# Substitutions in a minibinder against a MerR family regulator

Target, a bacterial MerR family transcriptional regulator: MVYTVGEMAKLLGVAASTLRYYDKEGLLPFVERSSGGIRMFRESDIEWLQVISCMKKAGMSIKDIRQYIEMALQGDDTIDLRLAMFRRQQEVLKQQMAELQHTMEMVDYKCWYYETAKEAGTVDAPQKMELAEVPERFRKIRQELRTAPGTAATI

Starting binder, 74 residues: GLSPATRRRLESIGRAFLRARAALAAAGDDDEDDAAEVTFRFFDRLEPVFQFLPESEREGHDDWVLDFMDAAER

The two are predicted to dock like this:
């Protein structure tokens, strides 16, 4: 089964403009062309397009994705290089997940802080709490915010 | 055709793209990889808009993208 750019885009549920952009940037060297120069997508190309989508969602740059495709087309000699590329991205994602988790903990603390202030009618209530009076799950983040100069501990 | 809400989302993404390009120019950054990355992220931000469009608006989305990129690449 052979598909045009528009037909493949419809099959994958992606914008045809995105696939045309991938072609413009040299991300589709595996796609065959007709004698008239028209891209002819096959079902076997779906896996390549899905890998490109996964790498994009993982936050990899277009330069990295282009490099990956070139290495993959060279065969087994580049397996170690491809592994190294994904291991680097794995570490980037682990750091981003840790940062996002820390940000969520701070926001959760502020929600509790202002819920407490609202119930008491004053920010003095949560502001003046001793650490033992603060819910255990927030004690670490409260200490962190109170020891950092210029923090918004009171806002 | 695009709904007004969809058009506003696309225009917001387009403004962010133009700001990112302007930042490269202001920094004197003429690296082709940096410019390609800005364009790549523009298409990345368009993807969720497209994914939630009704079928009737998808051609309008593609038309908007083509027109926008033509204007931006002057």
């Amino acid at each position: 089964m052979v598909y045009t750019v528009g037909e493949m885009a419809k099959l994958l549920g992606v914008a045809a403009s995105t696939l045309r952009y991938y072609d413009k940037e040299g991300l589709l060297p595996f796609v065959e062309r007709s004698s008239g120069g028209i891209r002819m997508f096959r079902e076997s190309d779906i896996e390549w397009l899905q890998v490109i989508s996964c790498m994009k969602k993982a936050g990899m740059s277009i330069k990295d994705i282009r490099q990956y495709i070139e290495m993959a087309l060279q065969g087994d000699d580049t397996i170690d290089l491809r592994l190294a590329m994904f291991r680097r991205q794995q570490e980037v994602l682990k750091q981003q997940m840790a940062e996002l988790q820390h940000t969520m903990e701070m926001v959760d603390y502020k929600c509790w802080y202002y819920e407490t202030a609202k119930e008491a009618g004053t920010v003095d209530a949560p502001q003046k709490m001793e650490l033992a009076e603060v819910p255990e799950r927030f004690r670490k983040i409260r200490q962190e915010l109170r020891t950092a100069p210029g923090t918004a501990a009171t806002i | 055709g695009l709904s007004p809400a969809t058009r506003r989302r696309l225009e917001s993404i387009g403004r962010a793209f133009l700001r990112a390009r302007a930042a490269l120019a202001a920094a004197g950054d003429d690296d082709e990889d940096d410019a390609a990355e800005v364009t790549f992220r523009f298409f990345d931000r368009l993807e969720p808009v497209f994914q939630f469009l009704p079928e009737s608006e998808r051609e309008g989305h593609d038309d908007w993208v083509l027109d926008f990129m033509d204007a931006a690449e002057r």

The site ran from target G13 to K24, centred on a helix bearing S17, T18 and Y21, and took in a second patch from K56 to I65. The binder's second helix lay across both, with its third helix reaching target A16 and S17. All structures and outcomes here were computed, and none was tested by experiment. Each variant was built on the best design so far, the incumbent, and compared with it.

## F40D

With F40D in place, the binder was predicted to fall far below the incumbent. F40, in the second helix, had rested against target K56, I62 and I65, and the variant could not be placed reliably. A short carboxylate probably suited this largely nonpolar surface poorly.

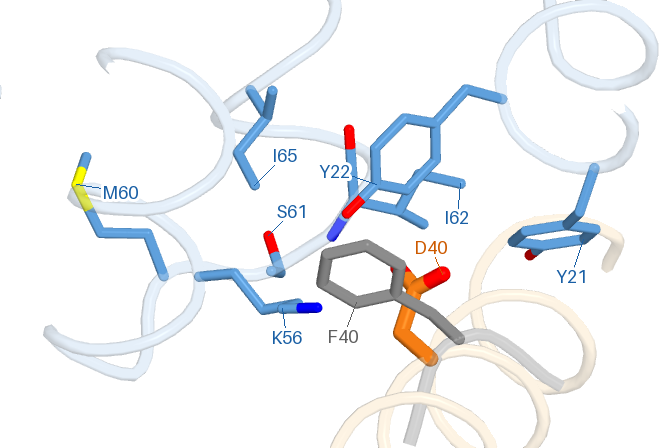
F40D laid onto the earlier pose near target Y21, K56, I62 and I65, with the old side chain gray, the new one orange and target residues blue. Each close-up shows one of several predicted models, with close polar atoms joined by dashes; the description keeps to bonds found in a majority of the models.

## D62S

Modelled engagement was severely impaired by D62S. From the third helix, aspartate had touched target A16 and hydrogen-bonded to the backbone and side chain of S17. No dependable pose remained, perhaps because serine was too short to hold that arrangement.

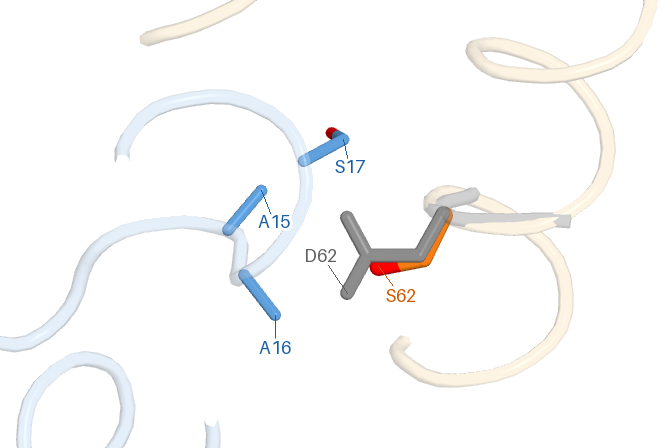
D62S beside target A15, A16 and S17.

## T39F

The prediction for T39F was weakened binding. Threonine and phenylalanine both lay against target Y21 from the second helix, so the larger ring found no new partner. The contacts did not explain the decline.

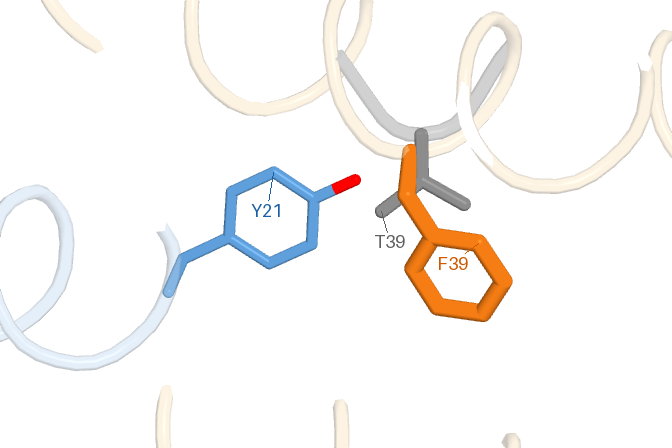
T39F beside target Y21.

## E47M and E59D

For this pair, expected binding was far weaker than the incumbent's. Binder E47, in the second helix, had formed a salt bridge with target K56, whereas E59 in the third had no stable contact. The variant had no trustworthy pose. Losing the carboxylate at 47 was the likelier cause, though neither substitution was tried alone.

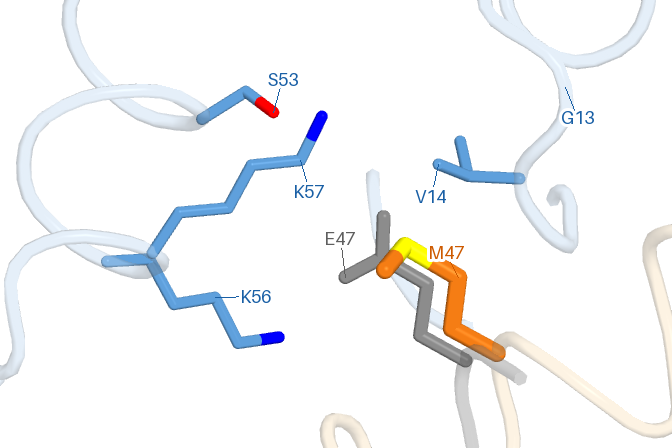
E47M near target G13, V14 and K56.

## D44Q

With D44Q, the binder roughly matched the incumbent in the prediction. Glutamine kept this second-helix position against target K56 and added a hydrogen bond to its backbone, while binder Q51 lost its bond to the backbone of target G13. The gain and loss may have cancelled.

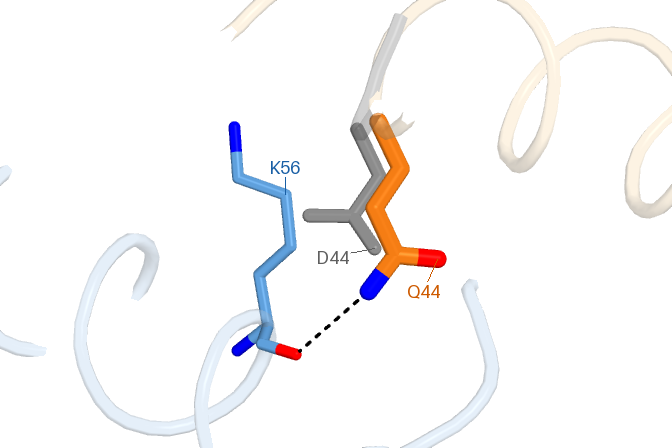
D44Q beside target K56.

## L66E

Predicted engagement was enhanced when the binder took on L66E. Leucine, in the third helix, had made no lasting contact, but glutamate formed a salt bridge with target R20. Pairing with that positive charge probably accounted for the gain, and the variant became the incumbent.

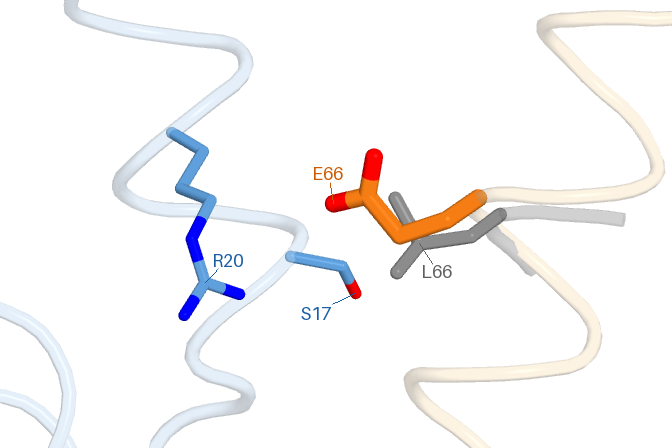
L66E near target S17 and R20.

## F43Y

The models suggested that F43Y strengthened binding, and it was carried forward. In the incumbent, this second-helix phenylalanine had touched target T18 and Y21; tyrosine kept only Y21. Binder D62 gained packing against target S17, and binder A36 lost its backbone hydrogen bond to Y21. The ring stayed aromatic, but these contacts did not show why a hydroxyl helped.

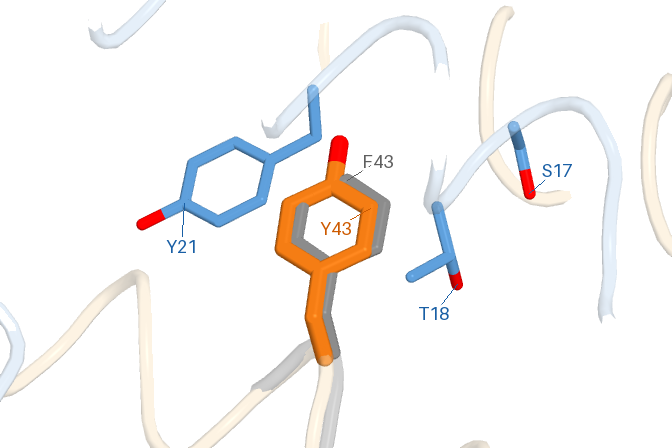
F43Y near target S17, T18 and Y21.

## D33N and E47A

Expected binding for D33N with E47A was much weaker than the incumbent's. Both acids sat in the second helix and had made salt bridges, D33 with target K63 and E47 with target K56. Neutral replacements could supply neither, and the pose became uncertain. Either loss, or both, could have been responsible.

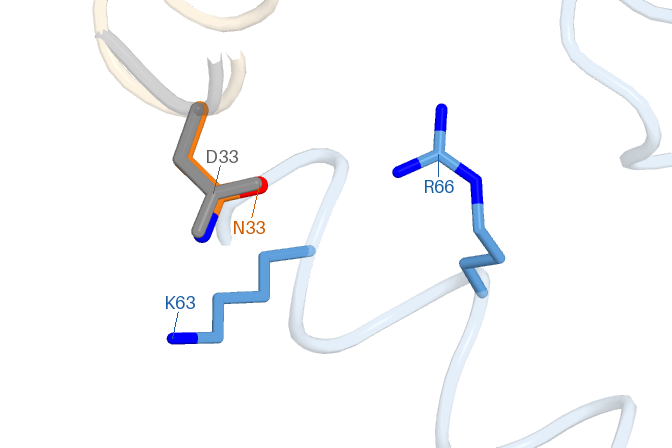
D33N laid onto the earlier pose near target K63 and R66.

## Y43D and E55F

With Y43D and E55F, the binder was predicted to underperform badly. Y43 had leaned on target Y21, while E55 in the third helix only grazed target K10. No credible pose emerged. Exchanging an interface ring for a small acid seemed the more disruptive change, but the pairing left that unproven.

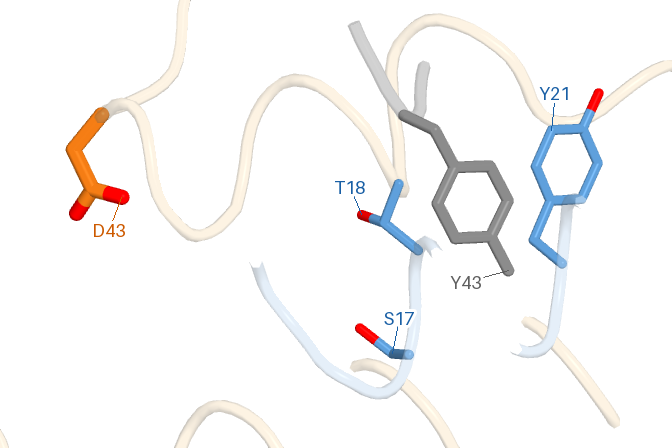
Y43D laid onto the earlier pose near target S17, T18 and Y21.

## F50R

F50R greatly impaired modelled engagement. Like phenylalanine, arginine reached from the second helix to the target loop at V14 and A15, but contacts shifted elsewhere. Binder F40 lost its hydrogen bond to target Y21 and its contact with S61, and binder D62 no longer packed against target A16. New contacts, including a salt bridge from binder D33 to target R66, did not compensate. A flexible, charged side chain was probably a poor cover for this nonpolar loop.

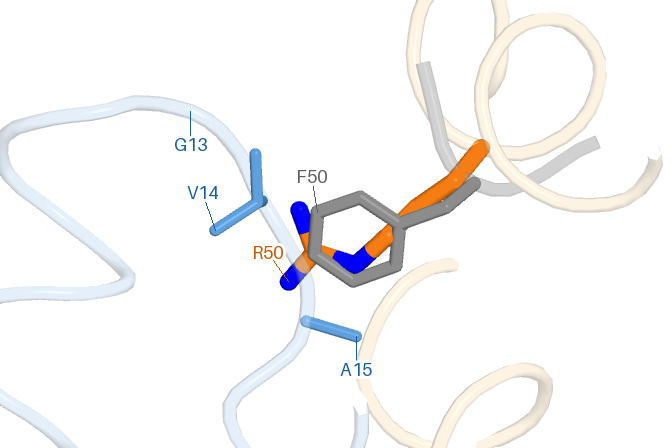
F50R beside target G13, V14 and A15.

## D44I and P48D

Together, D44I and P48D were predicted to strengthen binding, and both entered the incumbent. Isoleucine lay against target K56 as aspartate had, while position 48, also in the second helix, made no stable contact before or after. Binder E47 gave up its K56 salt bridge, instead touching target V14 and hydrogen-bonding to the A15 backbone and to T18. Binder D62 lost its packing against S17.

Isoleucine may have suited the lysine's aliphatic stem, and removing proline may have relaxed the helix, but neither could be credited separately.

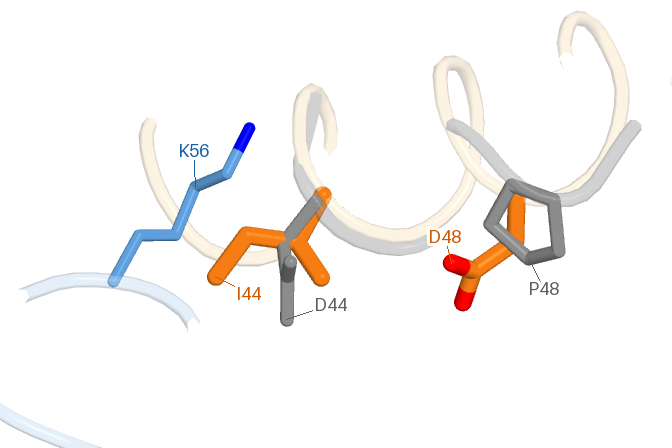
D44I and P48D, with target K56.

## E37Q

For E37Q, expected binding was on par with the incumbent's, and glutamate stayed. Both side chains reached from the second helix to touch target S61 and hydrogen-bond to the I62 backbone. An amide can accept such a bond too, so the charge appeared dispensable.

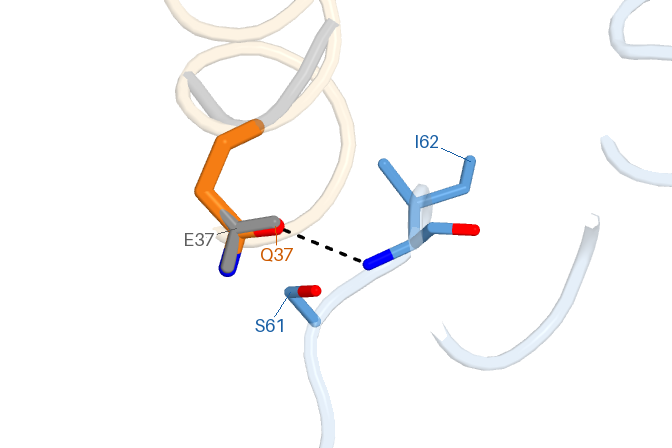
E37Q beside target S61 and I62.

## D62N

With D62N, the binder about equalled the incumbent in the models, and aspartate was retained. Asparagine reproduced the packing against target A16 and the hydrogen bonds to the A16 and S17 backbone and to the S17 side chain. Taken with the serine variant, this suggested that reach and shape mattered more than charge.

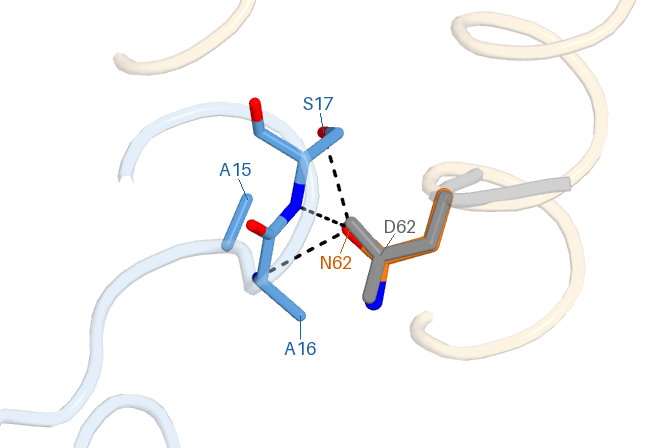
D62N beside target A15, A16 and S17.

## Y43I

Predicted engagement was impaired by Y43I, so tyrosine stayed. Isoleucine kept the contact with target Y21 and added one with T18. Hydrophobic contact alone therefore seemed insufficient, and a flat ring may have fitted against Y21 better than a branched chain.

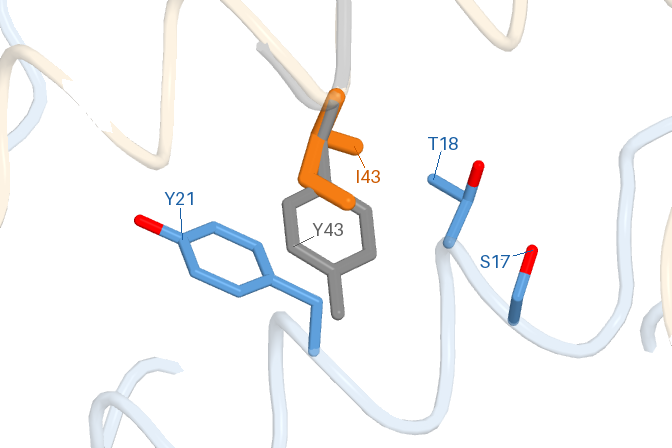
Y43I near target S17, T18 and Y21.

## A35R

A35R left computed binding essentially unchanged and was not adopted. Neither alanine nor arginine at this second-helix position held a contact with the target, so the added charge apparently had nothing to pair with.

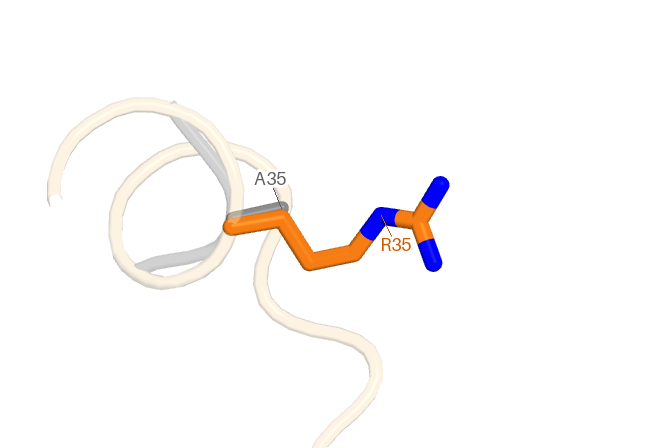
A35R, with no target residue close enough to be drawn.

## F40L

For F40L, expected binding was weaker than the incumbent's. Leucine still touched target Y21, K56, S61 and I62, but lost I65 and the backbone hydrogen bond to Y21. A salt bridge from binder E55 to target K10 also disappeared. Leucine held a pose where aspartate had not, suggesting that this pocket favored a nonpolar side chain and was better filled by phenylalanine.

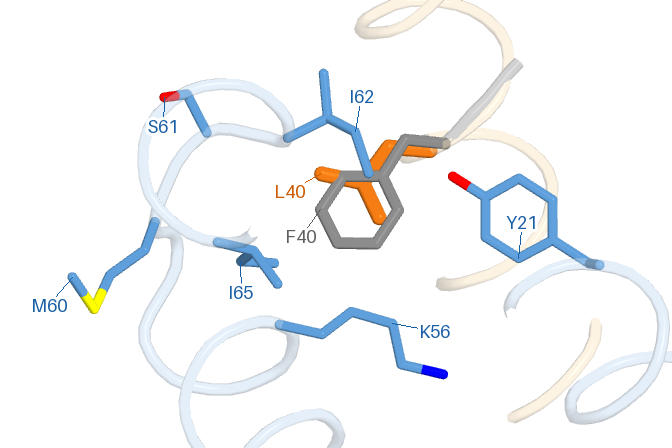
F40L among target Y21, K56, S61, I62 and I65.

## E47R and Q51R

With E47R and Q51R, the binder was predicted to fall well short of the incumbent. E47 had engaged target V14, A15 and T18, and Q51, a helical turn away, had hydrogen-bonded to the G13 backbone. The variant could not be positioned with confidence. Arginine cannot accept hydrogen bonds as glutamate does, and the added bulk and charge may have been unwelcome near target K56, though the substitutions were not separated.

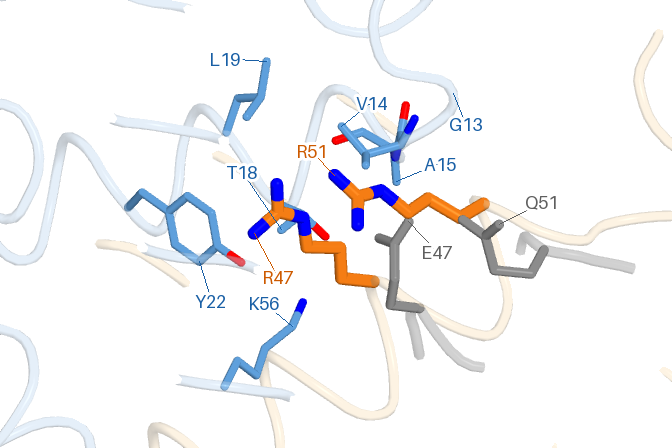
E47R and Q51R laid onto the earlier pose near target G13, V14, A15, T18 and K56.

## The final design

The best design carried F43Y, D44I, P48D and L66E. It ranked far above the start, with a confidently predicted interface.

Final binder: GLSPATRRRLESIGRAFLRARAALAAAGDDDEDDAAEVTFRFYIRLEDVFQFLPESEREGHDDWVEDFMDAAER

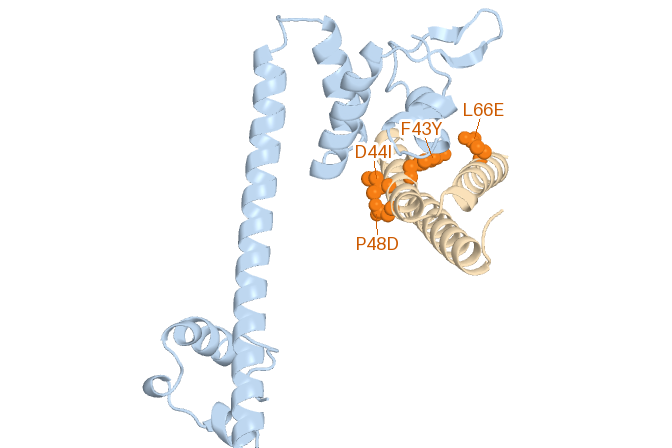
The final complex, with the target pale blue, the binder pale orange and the side chains that differ from the start as orange spheres.

## What this target wants from a binder

The predictions favored an aromatic core on the binder's second helix: F40 in the pocket formed by target Y21, K56, I62 and I65, Y43 against Y21, and F50 over V14 and A15. They also favored I44 beside target K56, though only as tested with D48.

Around that core, the models preferred hydrogen-bond acceptors of suitable length: aspartate or asparagine at binder 62 for target A16 and S17, and glutamate or glutamine at 37 for the I62 backbone. E47 looked worth keeping, although every variant that replaced it also carried another change. At the rim, binder E66 paired with target R20 to predicted advantage, while binder D33 and E55 met target K63 and K10 but were never tested singly.

The predictions argued against charge at binder 40 or 50, aliphatic replacements for the rings at 40 and 43, serine at 62, phenylalanine at 39, and arginines together at 47 and 51.